# Changing a Nanobody's Contacts with a Prophage Regulatory Protein

The target is a prophage regulatory protein from unclassified *Nitrosomonas*.

Target sequence: MSLSTAVTPQHHQHTQPSERLLTIAEVAASVGFKSSSIYLKIQQGTFPKPLKIGTASRWRESEVQAWIKKQIQGGA

Starting binder, a nanobody numbered sequentially along its chain: QVQLVESGGGLVQAGGSLRLSCTASGRTFVIAFAAWFRQAPGKERDRVSAISWSFNITWYHDSVKGRFTISRDNAKNTVYLQMNSLKPEDTAVYYCAARVLYLDSDADAYYYWGQGTQVTVSS

The predicted pose of the binder on its target:
Amino acid sequence: MSLSTAVTPQHHQHTQPSERLLTIAEVAASVGFKSSSIYLKIQQGTFPKPLKIGTASRWRESEVQAWIKKQIQGGA
Amino acid sequence: QVQLVESGGGLVQAGGSLRLSCTASGRTFVIAFAAWFRQAPGKERDRVSAISWSFNITWYHDSVKGRFTISRDNAKNTVYLQMNSLKPEDTAVYYCAARVLYLDSDADAYYYWGQGTQVTVSS
Repeated sequence: MSLSTAVTPQHHQHTQPSERLLTIAEVAASVGFKSSSIYLKIQQGTFPKPLKIGTASRWRESEVQAWIKKQIQGGA
Repeated sequence: QVQLVESGGGLVQAGGSLRLSCTASGRTFVIAFAAWFRQAPGKERDRVSAISWSFNITWYHDSVKGRFTISRDNAKNTVYLQMNSLKPEDTAVYYCAARVLYLDSDADAYYYWGQGTQVTVSS
């Protein structure tokens, strides 16, 4: 079980809090990047890869939040 | 472009409290996170606290944990630093900063800076 600052992140459907899947637009807004920059970072291995749902790309909100947390902790 | 305006600095006795505010305007959608830095005379500028522009993910320097609280009001594009139990060593110019990551491809992140606000803690 994971605790959260406002949401309890879990990855199992029966016990998880709501796990939002984000569109590329929502990801871009959350991290302050253009979509092209996000895809470049994915190619470089420096941003979480999306889940593929048919032709759509989606990101787990918890993974995006974890990435943001790493940036803040390591940033100057 | 992003503009930052700070307020809330002043003179306070040790043990007292102050709340700093920083209001962002302009292209605020490019901001990845906001931070407070401080610089005492003759010292390097140090990051005190940071908050993500989304999700309210926070970071605190060890020297201020438990005493300072960063927060954000989404509707006002404003970031706050609540400073409690202030000590003389907290005396510094406090700067609001916004880290933006919006330029092409691998454009490096860079900060926009506010003008700074003086905080003086007397013993």

Every structure and every binding effect described here was computed; none was measured in a laboratory.

## Mutant 1: A50Y

Ala50 sat in CDR2 of the binder, where its small side chain only grazed the target's Ile72. The change put a large aromatic ring there. With A50Y, the association of this binder with the target was predicted to deteriorate, so the starting design remained the parent sequence. The model gave no trustworthy placement for Tyr50. A likely reason is size: tyrosine is far bulkier than alanine and may have crowded the interface.

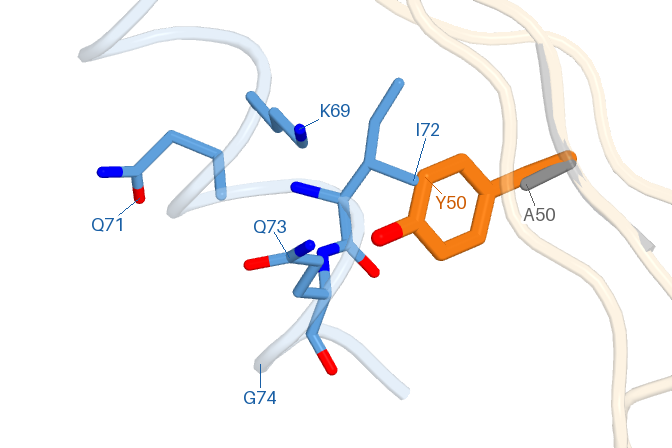
Close-up of A50Y laid onto the earlier pose, with the old side chain in gray, the new one in orange and target residues including Ile72 and Gln73 in blue. Throughout, dashed lines are the polar contacts of just the one model drawn; a bond that most other predictions lack is treated as absent in the text.

## Mutant 2: A32Y + I57D

Ala32, in CDR1, lightly touched the target's Val31. Ile57, in CDR2, lay against Gln65, Ile68, Lys69 and Ile72. Once A32Y and I57D were introduced together, the binder became a weaker one by prediction, and the parent sequence stayed as it was. Neither new residue could be placed reliably. Aspartate's charge may have suited the greasy Ile68 and Ile72 poorly, but A32Y came with it, so the blame cannot be assigned.

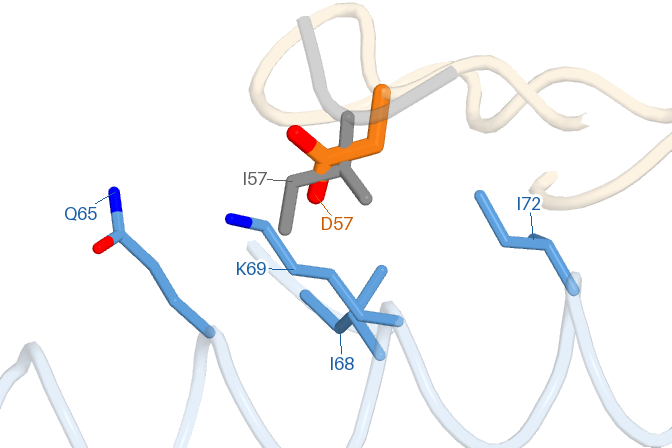
Close-up of I57D near target residues Gln65, Ile68, Lys69 and Ile72.

## Mutant 3: F33T + L101K

The binder's Phe33, in CDR1, rested on the target's Ile72. Leu101, in CDR3, covered the target's own Phe33. Engineered into the parent sequence, F33T and L101K together were predicted to tighten binding, and the double mutant became the new parent.

The binder shifted in its modelled pose. Thr33 still met Ile72, Lys101 now lay on Gly32, and the side chain of Ser54 hydrogen-bonded to the backbone of Ser30. That added polar contact may have helped, though the separate effects of the two changes remain unknown.

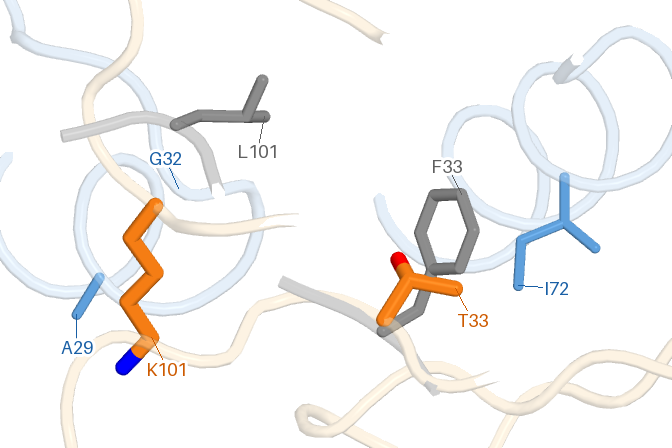
Close-up of F33T and L101K, with the old binder laid onto the new pose, near target residues Ala29, Gly32 and Ile72.

## Mutant 4: I57N + Y110R

In this parent, Ile57 touched Gln65, Ile68 and Lys69, while Tyr110, in CDR3, just reached Ala76. Here I57N plus Y110R was predicted to raise binding, and both changes were carried forward.

Asn57 kept its contact with Lys69, and its side chain hydrogen-bonded to the backbone of Gln65. Arg110 had no lasting contact with the target. The pose shifted again: Val30 met Ala29, Arg99 hydrogen-bonded to the backbone of Val31, and Ser54 bonded to Ser30 itself rather than to its backbone, while Phe55 left Ser30. Asparagine's polarity may explain the new bond at Gln65, but not necessarily the whole gain.

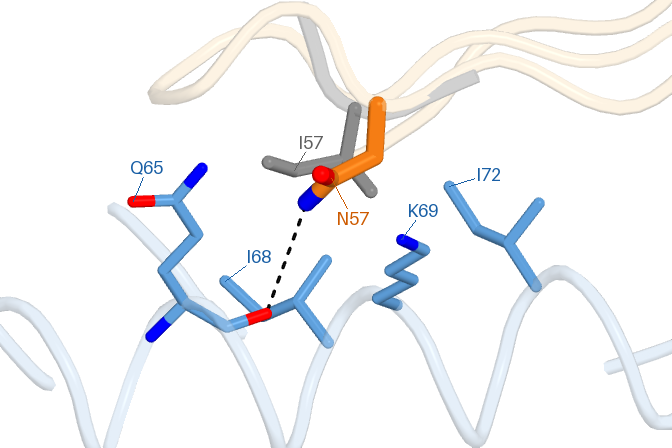
Close-up of I57N near target residues Gln65, Ile68, Lys69 and Ile72.

## Mutant 5: V30L + N57Y + K101Y

Val30 lay against Ala29. Asn57 held the backbone of Gln65 and touched Lys69, and Lys101 rested on Gly32 and Phe33. Introducing all three changes into the binder was predicted to lower its affinity for the target by a large margin, and the parent sequence was kept. None of the new side chains had a dependable placement, so the contacts do not explain the loss or separate the three changes.

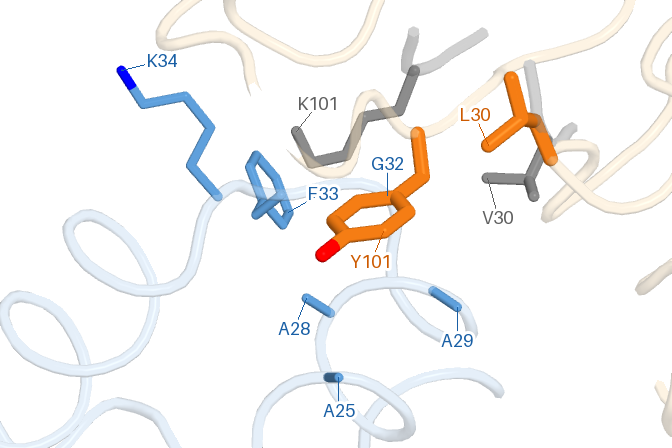
Close-up of V30L and K101Y near target residues including Ala29, Gly32, Phe33 and Lys34.

## Mutant 6: S54R

Ser54, in CDR2, hydrogen-bonded to the target's Ser30 and lay against it. With S54R, this binder was predicted to grip the target better, and the change was carried forward.

Arg54 stayed on Ser30 and formed a salt bridge with Glu61, although it also came close to the like-charged Arg20. Thr33 and Ser52 now met Ile68, and Phe55 returned to Ser30, while Asn57 lost its bond to the backbone of Gln65. Attraction between Arg54 and Glu61 may have contributed, but the neighboring contacts moved too.

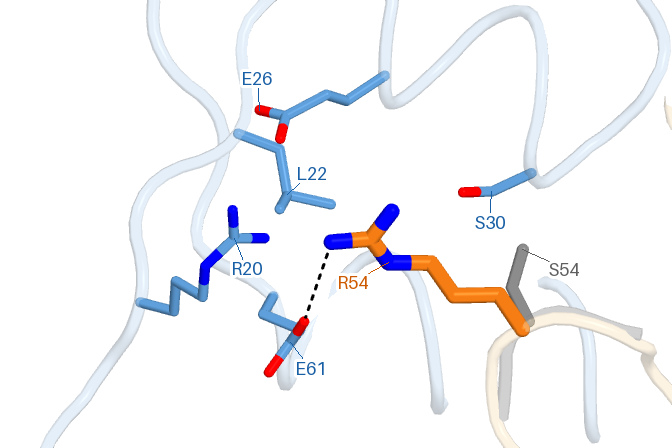
Close-up of S54R near target residues Arg20, Leu22, Glu26, Ser30 and Glu61.

## Mutant 7: N56G + K101M + D104G

Asn56 and Asp104 had no steady contact with the target in this parent; Lys101 lay on Ala28 and Gly32. With the three changes, the association of this binder with the target was predicted to hold, and the parent sequence was not replaced.

Met101 met Gly32 and Phe33, a plausible match between greasy side chains in the case of Phe33. Gly56 and Gly104 touched nothing steadily. Thr33 and Ser52 lost Ile68, and Phe55 lost Ser30, which may have offset any benefit.

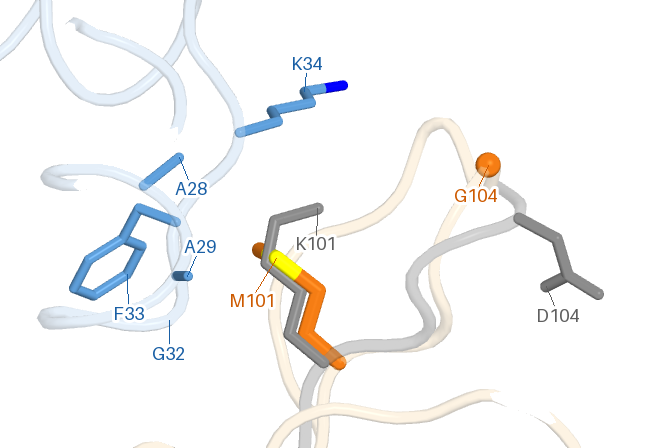
Close-up of K101M and D104G near target residues including Ala28, Gly32, Phe33 and Lys34.

## Mutant 8: I31L + K101P

Ile31, in CDR1, skimmed Ala29, and Lys101 again lay on Ala28 and Gly32. Once I31L and K101P were introduced, the binder became a much weaker one by prediction, and the parent sequence stood.

Leu31 had no stable contact, and Pro101 met only Ala29. Val30 also left Ala29, while Thr33 and Ser52 left Ile68. Proline is shorter than lysine, which may have cost contact at Gly32, but the pair was not separated.

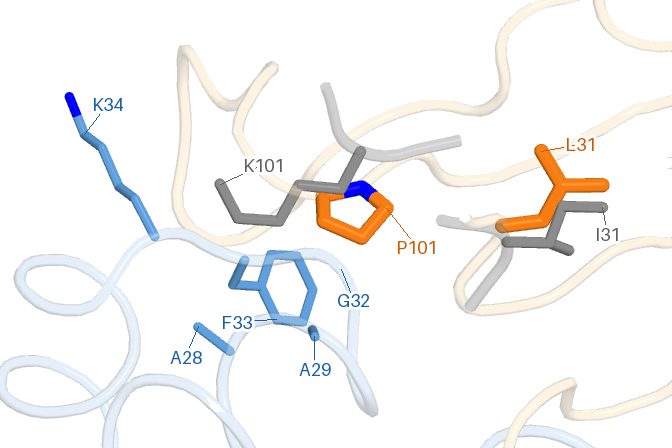
Close-up of I31L and K101P near target residues including Ala28, Ala29 and Gly32.

## Mutant 9: I51S + R99Y + A109L

Ile51 made slight contact with Ile72. Arg99, in CDR3, used its side chain to hydrogen-bond to the backbone of Val31 and Gly32. Ala109 lay on Gly32, and the two were also joined backbone to backbone. Engineered into the parent sequence, the three changes were predicted to loosen binding greatly, and none was kept. No new residue was placed with confidence. Leucine's extra bulk beside Gly32 is one possible cause, but the loss of Arg99 is another.

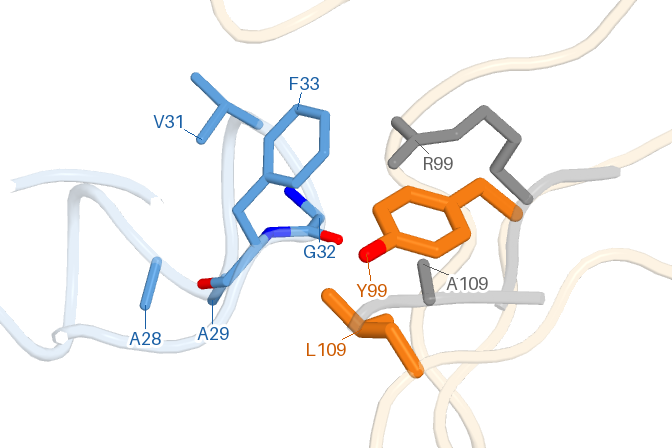
Close-up of R99Y and A109L laid onto the earlier pose, near target residues including Val31, Gly32 and Phe33.

## Mutant 10: N56G + N57I + K101M

Asn56 remained without steady contact, Asn57 touched Lys69, and Lys101 covered Ala28 and Gly32. Here the three changes together were predicted to raise binding, and they entered the parent sequence.

Ile57 met Gln65, Ile68 and Lys69, and Met101 met Gly32, Phe33 and Lys34. Ala50 now touched Ile72, Arg54 reached Glu26, and the backbone of Tyr102 bonded to Lys34. In exchange, Thr33 lost Ile68 and Ile72, and Ser52 lost Ile68. Mutant 7 had N56G and K101M without a gain, so N57I, the retained Asp104 or both may account for the difference. Isoleucine's greasy match to Ile68 is a reasonable inference.

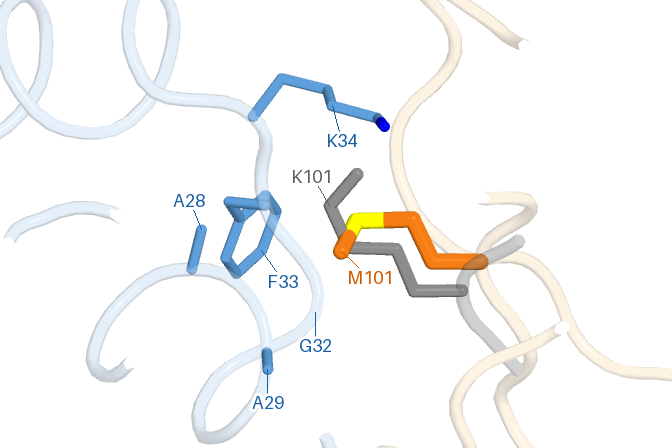
Close-up of K101M near target residues Ala28, Ala29, Gly32, Phe33 and Lys34.

## Mutant 11: I31P + R99S + L103G

Ile31 just met Ala29, Arg99 held the backbone of Val31 and Gly32, and Leu103, in CDR3, brushed Lys34. Introducing the three changes was predicted to lower the binder's affinity for the target severely, and the parent sequence was retained.

Pro31 and Ser99 had no steady contact, while Gly103 still brushed Lys34. Val30 left Ala29, Ala50 left Ile72, and Met101 left Lys34. Serine is probably too short to replace arginine's reach, though the other changes may also have contributed.

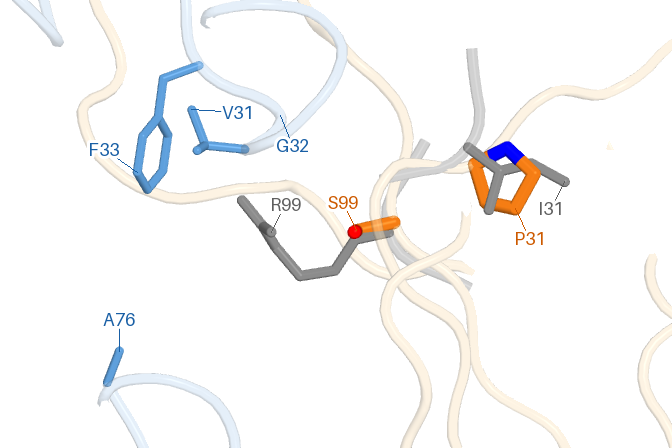
Close-up of I31P and R99S near target residues Val31, Gly32, Phe33 and Ala76.

## Mutant 12: Y102E

Tyr102, in CDR3, contacted Lys34 through a backbone hydrogen bond, not through its aromatic side chain. With Y102E, this binder was predicted to grip the target about the same, and the parent sequence did not change. The backbone bond disappeared, leaving Glu102 only a faint contact with Lys34, and Ala50 left Ile72. Neither lost contact seems essential by itself.

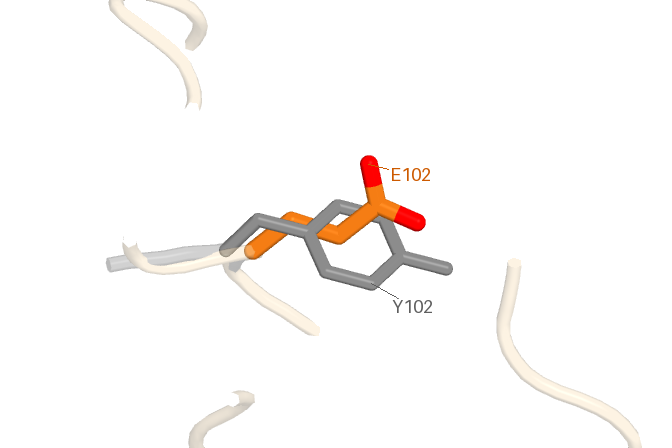
Close-up of Y102E, with no target residue near enough to be drawn.

## Mutant 13: R99H + L103K

Arg99 again bonded to the backbone of Val31 and Gly32, and Leu103 lightly met Lys34. With R99H and L103K, the association of this binder with the target was predicted to deteriorate, and the parent sequence was kept. His99 merely skimmed Val31 and Gly32, and Lys103 had no steady contact. Histidine's shorter reach may be part of the reason, but L103K was not tested separately.

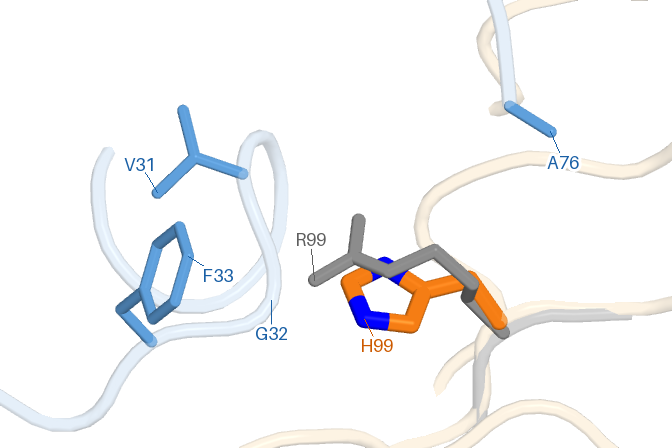
Close-up of R99H near target residues Val31, Gly32, Phe33 and Ala76.

## Mutant 14: I57F

Ile57 touched Gln65, Ile68 and Lys69. Once I57F was introduced, the binder became neither tighter nor weaker by prediction, so isoleucine stayed. Phe57 kept Gln65 and Lys69 but lost Ile68; nearby, Phe55 left Ser30 and Trp59 left Ile72. Both side chains are greasy, which may be why the exchange was tolerated.

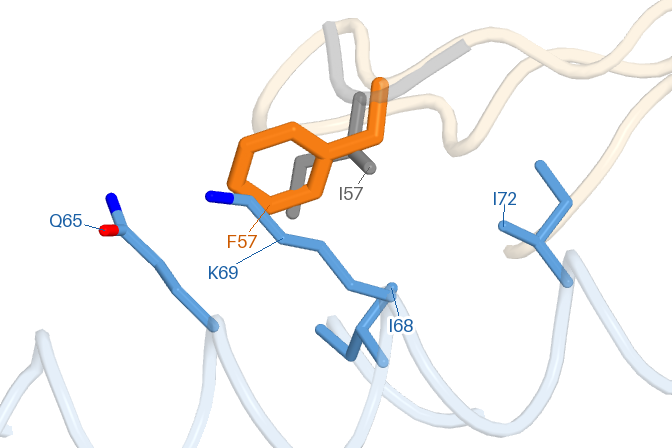
Close-up of I57F near target residues Gln65, Ile68, Lys69 and Ile72.

## Mutant 15: R54L + S105N

In this parent, Arg54 lay on Glu26 and Ser30, formed a salt bridge with Glu26, and sat near Arg20. Ser105, in CDR3, bonded to Lys34 through its backbone. Engineered into the parent sequence, R54L and S105N were predicted to preserve binding, and neither was adopted. Leu54 still met Ser30, and Asn105 kept the backbone bond. Losing the salt bridge may have been balanced by moving a positive charge away from Arg20.

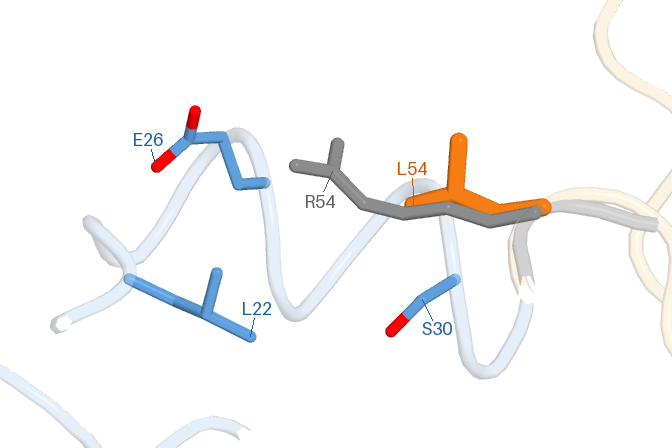
Close-up of R54L near target residues Leu22, Glu26 and Ser30.

## Mutant 16: R54N

Arg54 had the same contacts as before, and this time it was changed alone. Here R54N was predicted to keep binding steady, and arginine remained in the parent sequence. Asn54 hydrogen-bonded to Ser30 and lay against it, but no longer paired with Glu26. A polar contact with Ser30 may compensate for the missing charge pair.

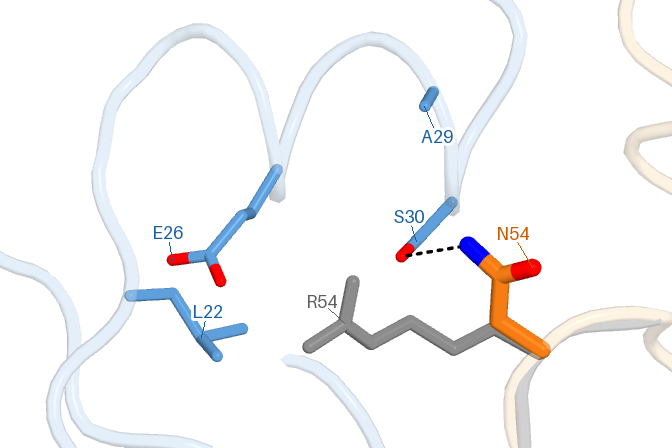
Close-up of R54N near target residues Leu22, Glu26, Ala29 and Ser30.

## Mutant 17: R99Y + D108E

Arg99 held the backbone of Val31 and Gly32. Asp108, in CDR3, met Phe33 and hydrogen-bonded to Ser37 and to the backbone of Lys34. Introducing R99Y and D108E was predicted to lower the binder's affinity for the target, and the parent sequence was retained.

Glu108 kept both hydrogen bonds and touched Lys34, but lost Phe33. Tyr99 made only glancing contact with Val31, Gly32 and Phe33. Ala32 gained Val31, while Met101 lost Phe33. Losing arginine's bonds is a likely cause, though D108E cannot be excluded.

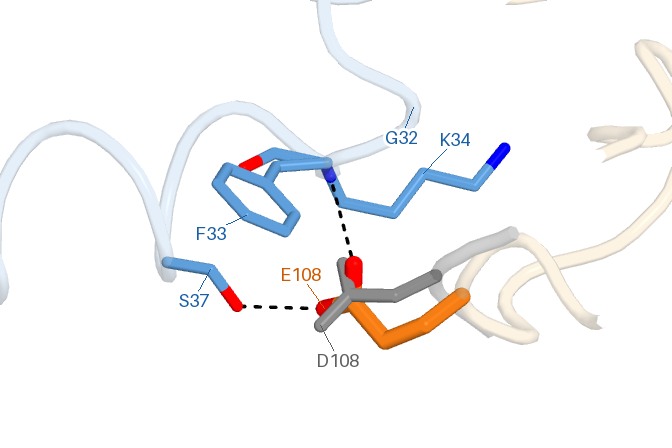
Close-up of D108E near target residues Gly32, Phe33, Lys34 and Ser37.

## The final design

The best design was therefore Mutant 10, predicted to bind far better than the starting binder. It differs from the start by F33T, S54R, N56G, L101M and Y110R; position 57 passed through asparagine and returned to isoleucine.

Final sequence: QVQLVESGGGLVQAGGSLRLSCTASGRTFVIATAAWFRQAPGKERDRVSAISWRFGITWYHDSVKGRFTISRDNAKNTVYLQMNSLKPEDTAVYYCAARVMYLDSDADARYYWGQGTQVTVSS

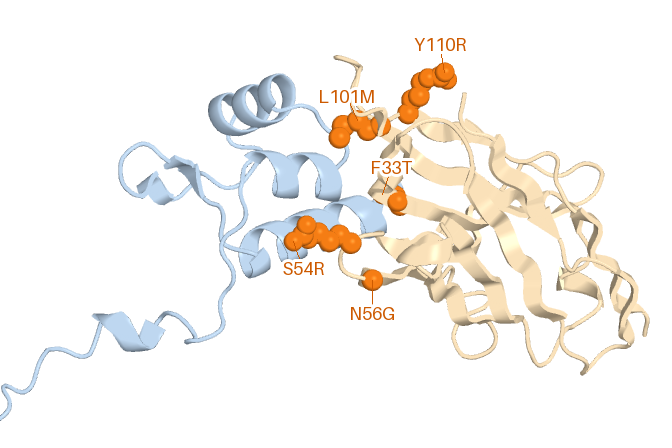
The whole final complex, with the target in pale blue, the binder in pale orange and the side chains that differ from the start as orange spheres.

## What this target wants from a binder

The predictions favor a greasy side chain at position 57, facing Gln65, Ile68 and Lys69. Isoleucine and phenylalanine performed alike in the final background. Asparagine appeared in one improved mutant, whereas aspartate and tyrosine appeared only in weaker combinations.

They also favor keeping Arg99, whose side chain holds the backbone of Val31 and Gly32. Tyrosine, serine and histidine all accompanied losses there, though never as single changes. At position 101, methionine suits Gly32, Phe33 and Lys34. Lysine also served in earlier parents, while proline and tyrosine appeared in much weaker mutants.

Position 54 is more forgiving. Arginine improved on serine, yet leucine (tested with S105N) and asparagine later matched it, so contact with Ser30 may matter more than a salt bridge. Position 102 tolerated glutamate.

Small residues look safest where space seems limited: A50Y weakened binding on its own, and A109L belonged to a much weaker combination. Phe55, Trp59 and Arg47 also contribute modelled contacts, but none was varied, so their importance remains an open question.